# A nanobody against a Burkholderia DUF3892 protein

Our target was a DUF3892 domain-containing protein from Burkholderia: MGARLTMAAIQQIRCIKRTGQSARHEAISHIGGISPSHGARWKMDIPYVISELEAGRREFFIVVDGQAAEVTVAETPDGHKYLKTTRDTATLDCLLCLPECL

Our starting binder was a nanobody of 123 residues: QVQLQESGGGLVQAGGSLRLSCTTSGRTFDILRISWFRQAPGEEREFVGAISWVFGRTYYADSVKGRFTISRDNAKNTFYLQMNSLKTEDTAVYYCAAHNDAGYTDPEYVDYWGQGTQVTVSS

Nothing was measured at the bench; every structure and every effect on binding was computed. Numbering runs sequentially along each chain, without an antibody scheme.

Let's begin with the site. The target's M7, in a loop near its N-terminus, lay against binder residues R33, F47, A50 and Y59. The binder's CDR1 reached target I10 and F61, CDR2 covered the strands carrying E59, F61, A68 and E70, and CDR3 met P36, S37 and the backbone of M7.

Each variant was made from, and compared with, the best design so far, which I'll call the template. Mutations were always in the binder.

## Around the target's M7

We began with F29->Y in CDR1, A50->W in CDR2 and Y104->G in CDR3; predicted affinity fell sharply relative to the template. A50 had rested against target M7, Y104 had grazed it, and F29 had no steady partner. The variant could not be placed reliably. Tryptophan may have crowded the methionine, but its effect was not isolated.

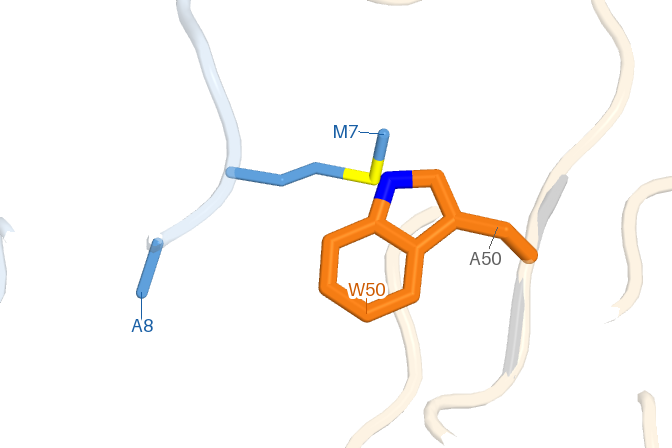
A50->W is laid onto the earlier pose near target M7 and A8, with the old side chain gray, the new one orange and target residues blue. These views use one predicted model apiece and draw its polar contacts as dashes; the text follows the consensus of the predictions, so the two can differ.

The Y59->W, D101->L and D106->Y form of the binder was predicted to grip the target less tightly. Y59 had leaned on target M7, D101 had hydrogen-bonded to target S37, and D106 had no stable contact. Leucine's side chain cannot make that bond, though without a dependable pose this explanation remained a guess.

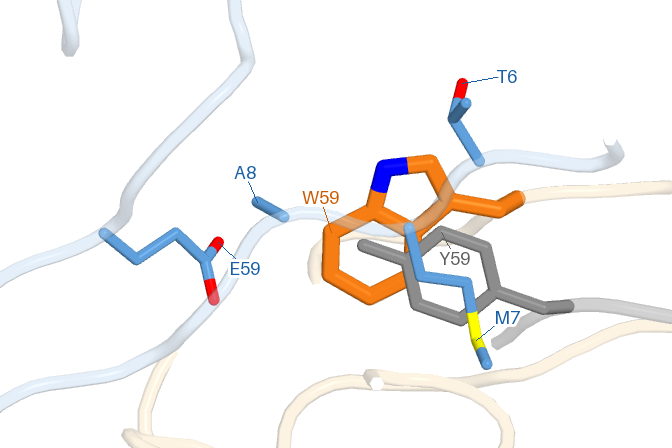
Y59->W is shown beside target T6, M7, A8 and E59.

It seemed that D106->I, placed alone in the template, was unfavorable to predicted binding. This CDR3 aspartate had no steady partner and the variant had no clear pose, so contacts did not explain the loss.

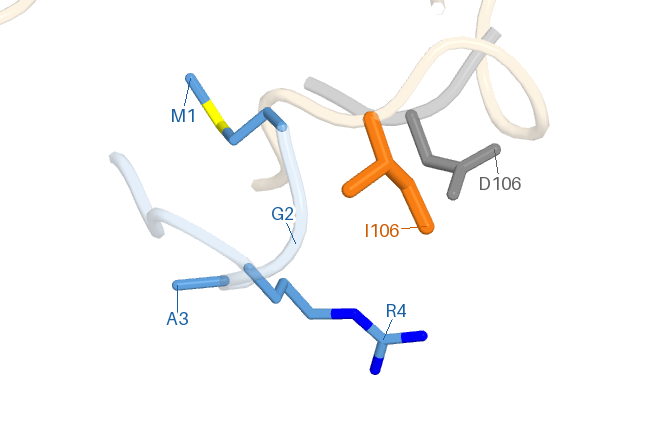
D106->I appears with target residues M1 through R4.

## The CDR loops and the target's strands

With R33->Y, V54->R and N100->I, one in each CDR, the modelled binder appeared to bind less tightly. R33 had touched target M7 and I10 and hydrogen-bonded to the A8 backbone. V54 had sat against target F61 and A68, and N100 against P36. No trustworthy pose emerged, but putting a charge on the nonpolar F61 patch was one plausible cost.

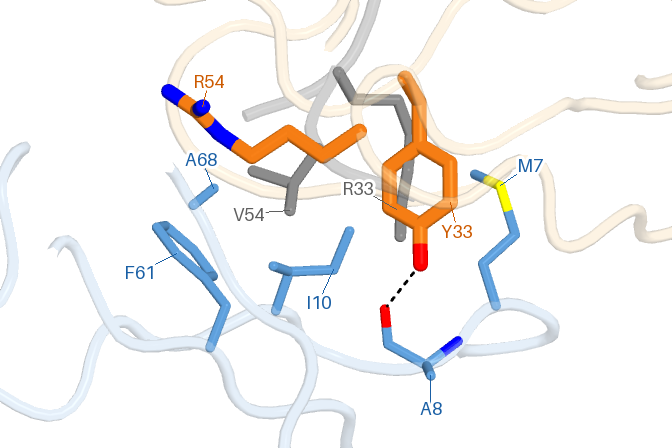
R33->Y and V54->R are drawn with target M7, A8, I10, F61 and A68.

A50->V, V54->F and D101->L were expected to render the binder less potent at binding than the template. They enlarged the side chains facing target M7 and the F61 patch, and removed the carboxylate that bonded to target S37. Crowding was possible, although the new arrangement was uncertain.

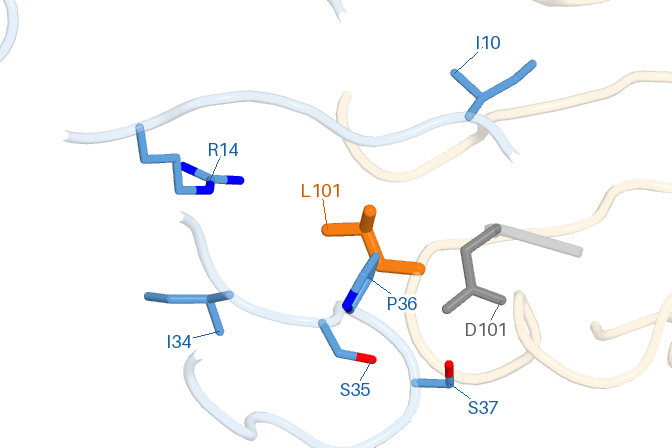
D101->L is overlaid on the earlier pose near target I10, S35, P36 and S37.

Binding was next computed for F55->Y in CDR2, which helped. Phenylalanine had lain against target E59, F61 and E70. Tyrosine stayed against the glutamates and hydrogen-bonded to the backbone of target F60 and V71, suggesting that its added hydroxyl anchored the ring to the strands.

The pose shifted too. Binder S52 gained a hydrogen bond to target E59, R57 gained one to the G56 backbone, and V54 reached E70. Binder R33 left target I10, and G103 lost its backbone bond to M7. This variant became the template.

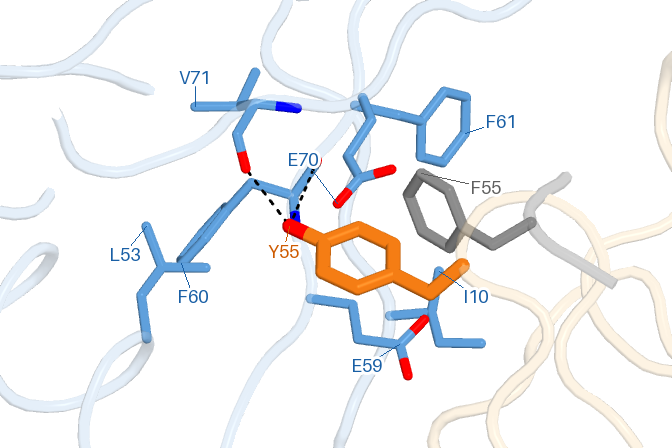
F55->Y is shown among target L53, E59, F60, F61, E70 and V71.

The next variant carried I31->T, W53->R and H99->G, one in each CDR; predicted affinity dropped far below the template's. None of the original residues had held the target steadily, and the variant found no convincing pose. Contacts offered no explanation, though loop shape may have changed.

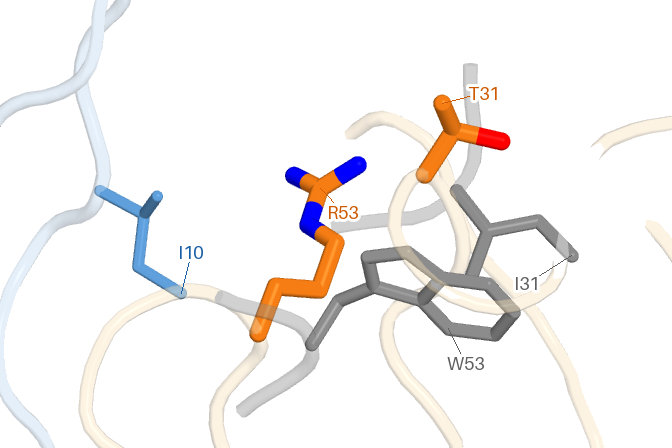
W53->R and I31->T are laid onto the earlier pose, with target I10.

The S52->T, Y55->L and T105->P form was predicted to hold the target much less tightly. S52 had bonded to target E59, Y55 to the target's strand backbone, and T105 in CDR3 had rested on target M7. The new contacts were unresolved. Leucine lacks a hydroxyl and proline restricts the backbone, so several changes could have contributed.

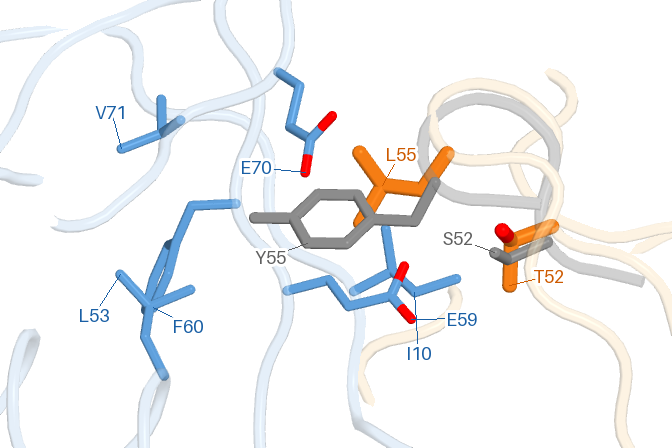
Y55->L and S52->T appear near target E59, F60, E70 and V71.

Placed in the template, R33->W, Y55->K and Y104->Q seemed strongly unfavorable to modelled binding. R33 had contacted target M7, and Y104 had hydrogen-bonded to target H38. A flexible lysine was probably a poor substitute for Y55's ring and hydroxyl, but there was no reliable pose to confirm it.

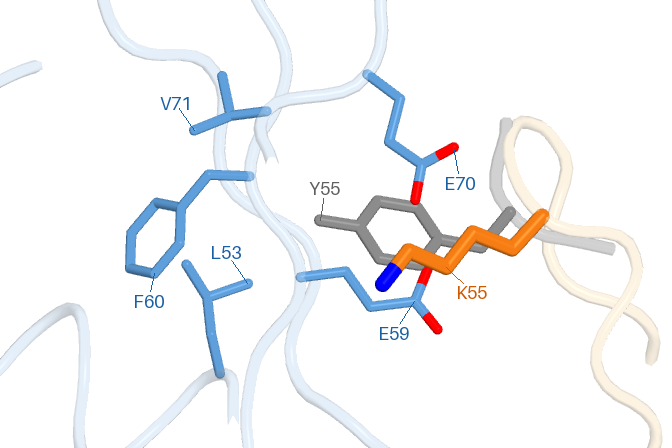
Y55->K is drawn with target L53, E59, F60, E70 and V71.

## CDR1, CDR3 and the edges of the site

With I34->V, W53->R and T105->S, the binder appeared to bind more tightly in the prediction. Position 34 still had no steady contact, while R53 now brushed target A68. Position 105 traded packing against target M7 for light contact along R4, L5 and M7, and binder R33 regained target I10.

These modest changes singled out no mutation, and all three entered the template. Notice that W53->R had also belonged to a much poorer variant: a group's outcome says little about each member.

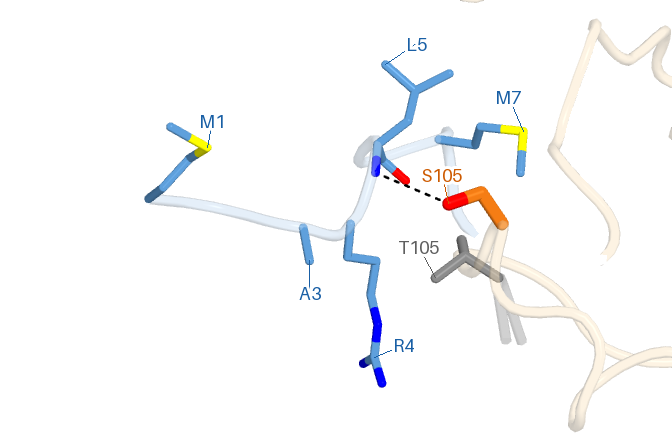
T105->S is shown beside target M1, A3, R4, L5 and M7.

Y59->L, G103->Q and Y109->E were predicted to make the nanobody a less potent binder. L59 kept tyrosine's contact with target M7 but lost its hydrogen bond to the A8 backbone. G103 had skimmed target T6 through A8, whereas Q103 lay against Q11. Position 109 remained without a partner, and binder R57 lost its bond to target G56. The new packing apparently did not repay the lost bonds.

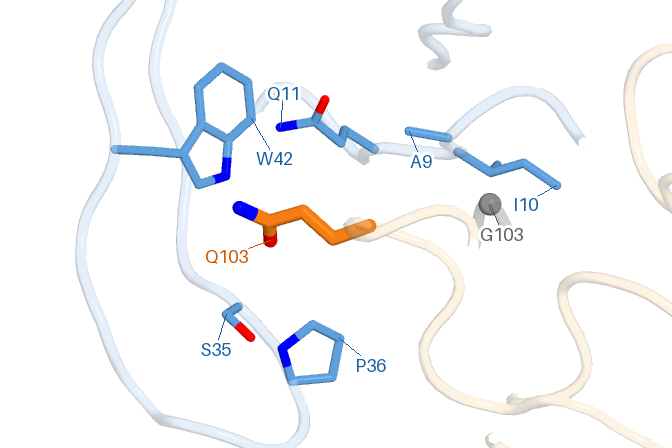
G103->Q is shown near target I10, Q11 and W42, with the old binder laid onto the new pose.

Binding was modelled for T28->I in CDR1, which neither helped nor hurt. Threonine had no steady contact, while isoleucine reached target A68. Binder A50 gained target M7, but V54 lost A68 and A102 lost I10. The exchanges may have cancelled out, and the template stayed.

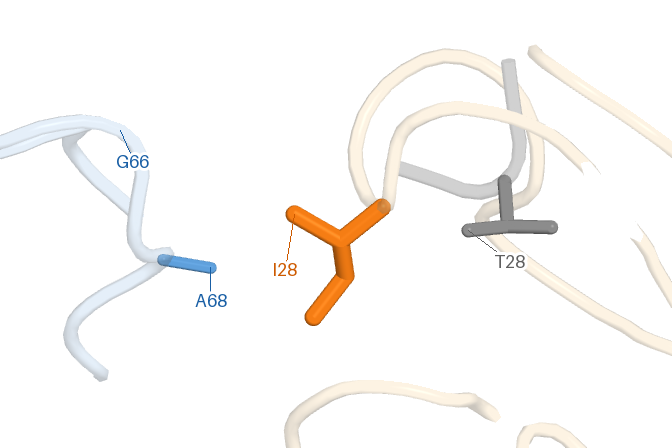
T28->I appears near target G66 and A68, with the old binder overlaid on the new pose.

Another variant combined T28->I with H99->G and D106->G; predicted affinity rose relative to the template. Positions 28 and 99 had no steady contact before or after, and 106 still only grazed target R4. Elsewhere, binder F29 settled against target V63, G66 and Q67, while D101 lost its bond to S37 and A102 left I10.

Perhaps the glycines let the loops rearrange, though no mutation could be credited alone. All three were carried forward.

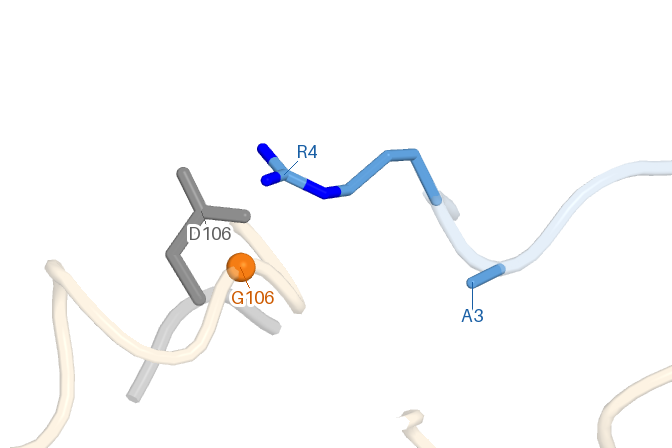
D106->G is drawn beside target A3 and R4.

## The CDR2 face

The V34->I, Y55->F and S105->T form, restoring three starting residues, was computed to grip far less tightly. Position 34 had no steady contact either way. F55 lay against target E59, F60 and E70, but without tyrosine's backbone bonds or its contact with L53. S105 had by now formed hydrogen bonds to the target's L5 backbone, whereas T105 rested on M7. Binder E108 also lost its salt bridge to target R4. Weakening two regions at once may explain the size of the loss.

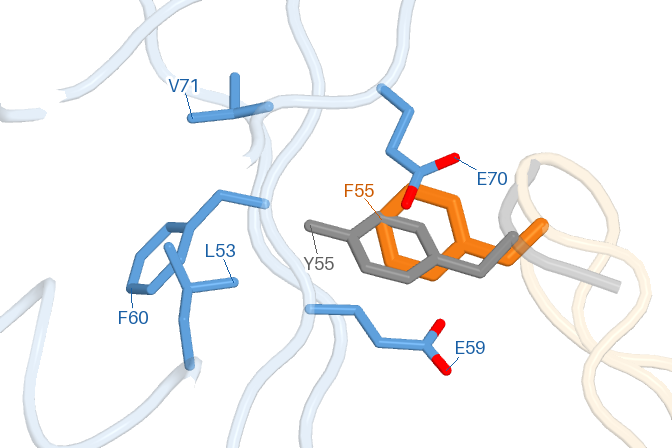
Y55->F is shown among target L53, E59, F60, E70 and V71.

It seemed that L32->I, R57->Y and Y59->M together were highly unfavorable to predicted binding. L32 in CDR1 had fitted against target I10 and F61, while R57 and Y59 had bonded to the target backbone at G56 and A8. The variant's placement was uncertain, so I can only suggest that those interactions suffered.

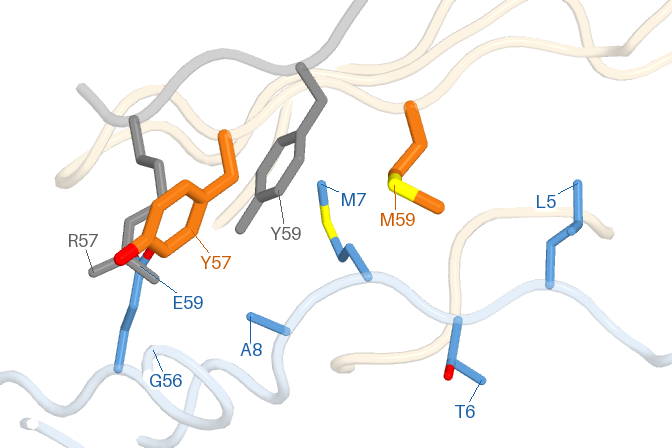
R57->Y and Y59->M appear with target M7, A8, G56 and E59.

With Y55->L alone, the modelled binder appeared to bind less tightly. Leucine still touched target E59 and E70, but lost L53 and the backbone bonds to F60 and V71. As with phenylalanine, nonpolar packing seemed unable to replace what tyrosine offered.

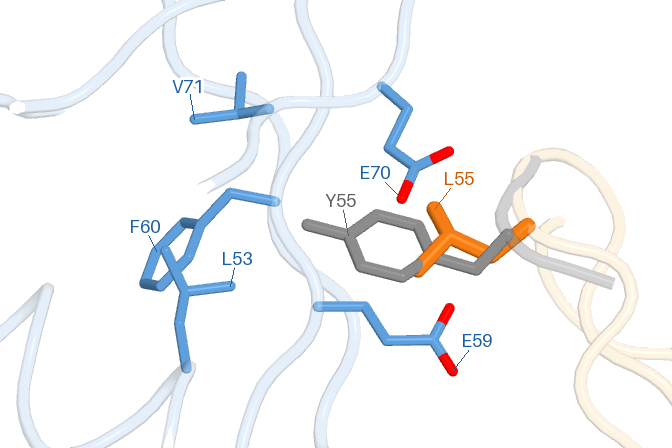
Y55->L is drawn with target L53, E59, F60, E70 and V71.

V54->W was expected to leave the binder less potent at binding than the template. Tryptophan kept valine's contacts with target F61 and A68 but lost E70, and binder F29 slipped from target Q67. The extra bulk may have disturbed the fit nearby.

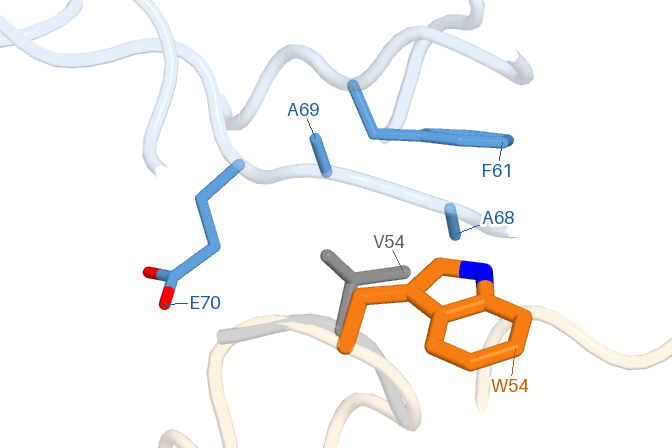
V54->W is shown beside target F61, A68, A69 and E70.

Binding was predicted for Y59->W, which made no clear difference. Tyrosine had touched target M7 and bonded to the A8 backbone. Tryptophan spread across target L5, M7 and A8 without that bond, while binder F29 lost target Q67 and A68. Broader packing may have offset the losses, and the template kept tyrosine.

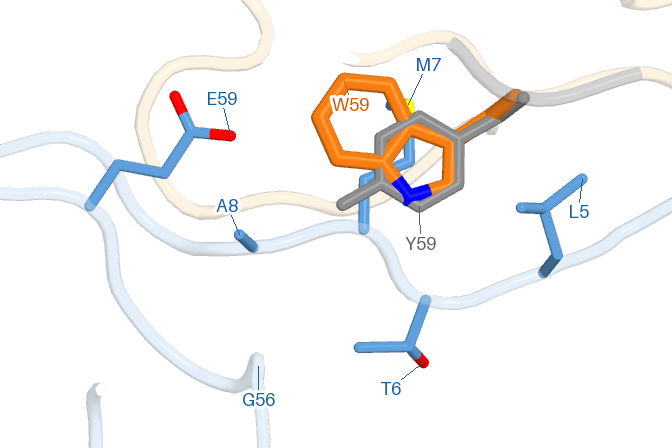
Y59->W appears near target L5, T6, M7 and A8.

## The whole interface

The best design carried T28->I, I34->V, W53->R, F55->Y, H99->G, T105->S and D106->G. It had a confidently modelled interface and was predicted to bind far better than the start.

Its sequence was: QVQLQESGGGLVQAGGSLRLSCTTSGRIFDILRVSWFRQAPGEEREFVGAISRVYGRTYYADSVKGRFTISRDNAKNTFYLQMNSLKTEDTAVYYCAAGNDAGYSGPEYVDYWGQGTQVTVSS

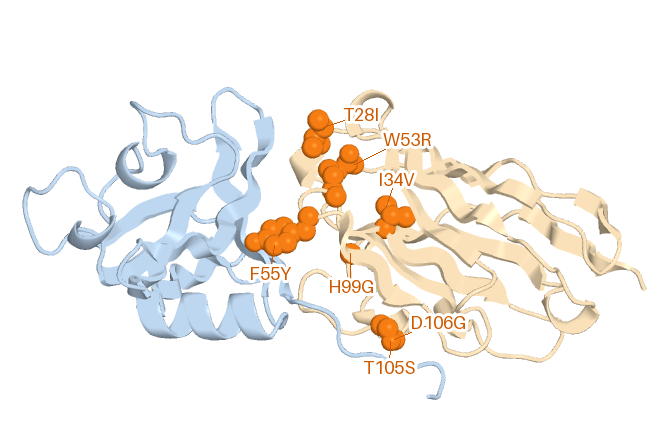
The final complex shows the target in pale blue and the binder in pale orange, with side chains that differ from the start as orange spheres.

So what did this target want? Most clearly, the predictions favored tyrosine at binder position 55, with its ring against target E59 and E70 and hydrogen bonds to the F60 and V71 backbone. That was the only gain traced to a single mutation. Nearby, the favored design used compact nonpolar side chains, L32 and V54, against target F61, and aromatic F29 against target V63 and G66 through A68. Polar S52 and R57 bonded to target E59 and G56.

Along the target's N-terminal stretch, the predictions favored surrounding M7 with binder R33, F47 and an aromatic residue at 59, either tyrosine or tryptophan. CDR3 paired backbone to backbone, with D101, G103 and S105 meeting target I10, M7 and L5, while acidic E108 met target R4. Small residues at 99, 105 and 106 accompanied gains, though only in combinations.

The predictions argued against replacing Y55 or putting tryptophan at 54, and against isoleucine at 106 in the starting design. Less certainly, they disfavored extra bulk at 50 and 103. Overall, they favored a close fit with hydrogen bonds to the target's exposed backbone over simply adding larger hydrophobic side chains.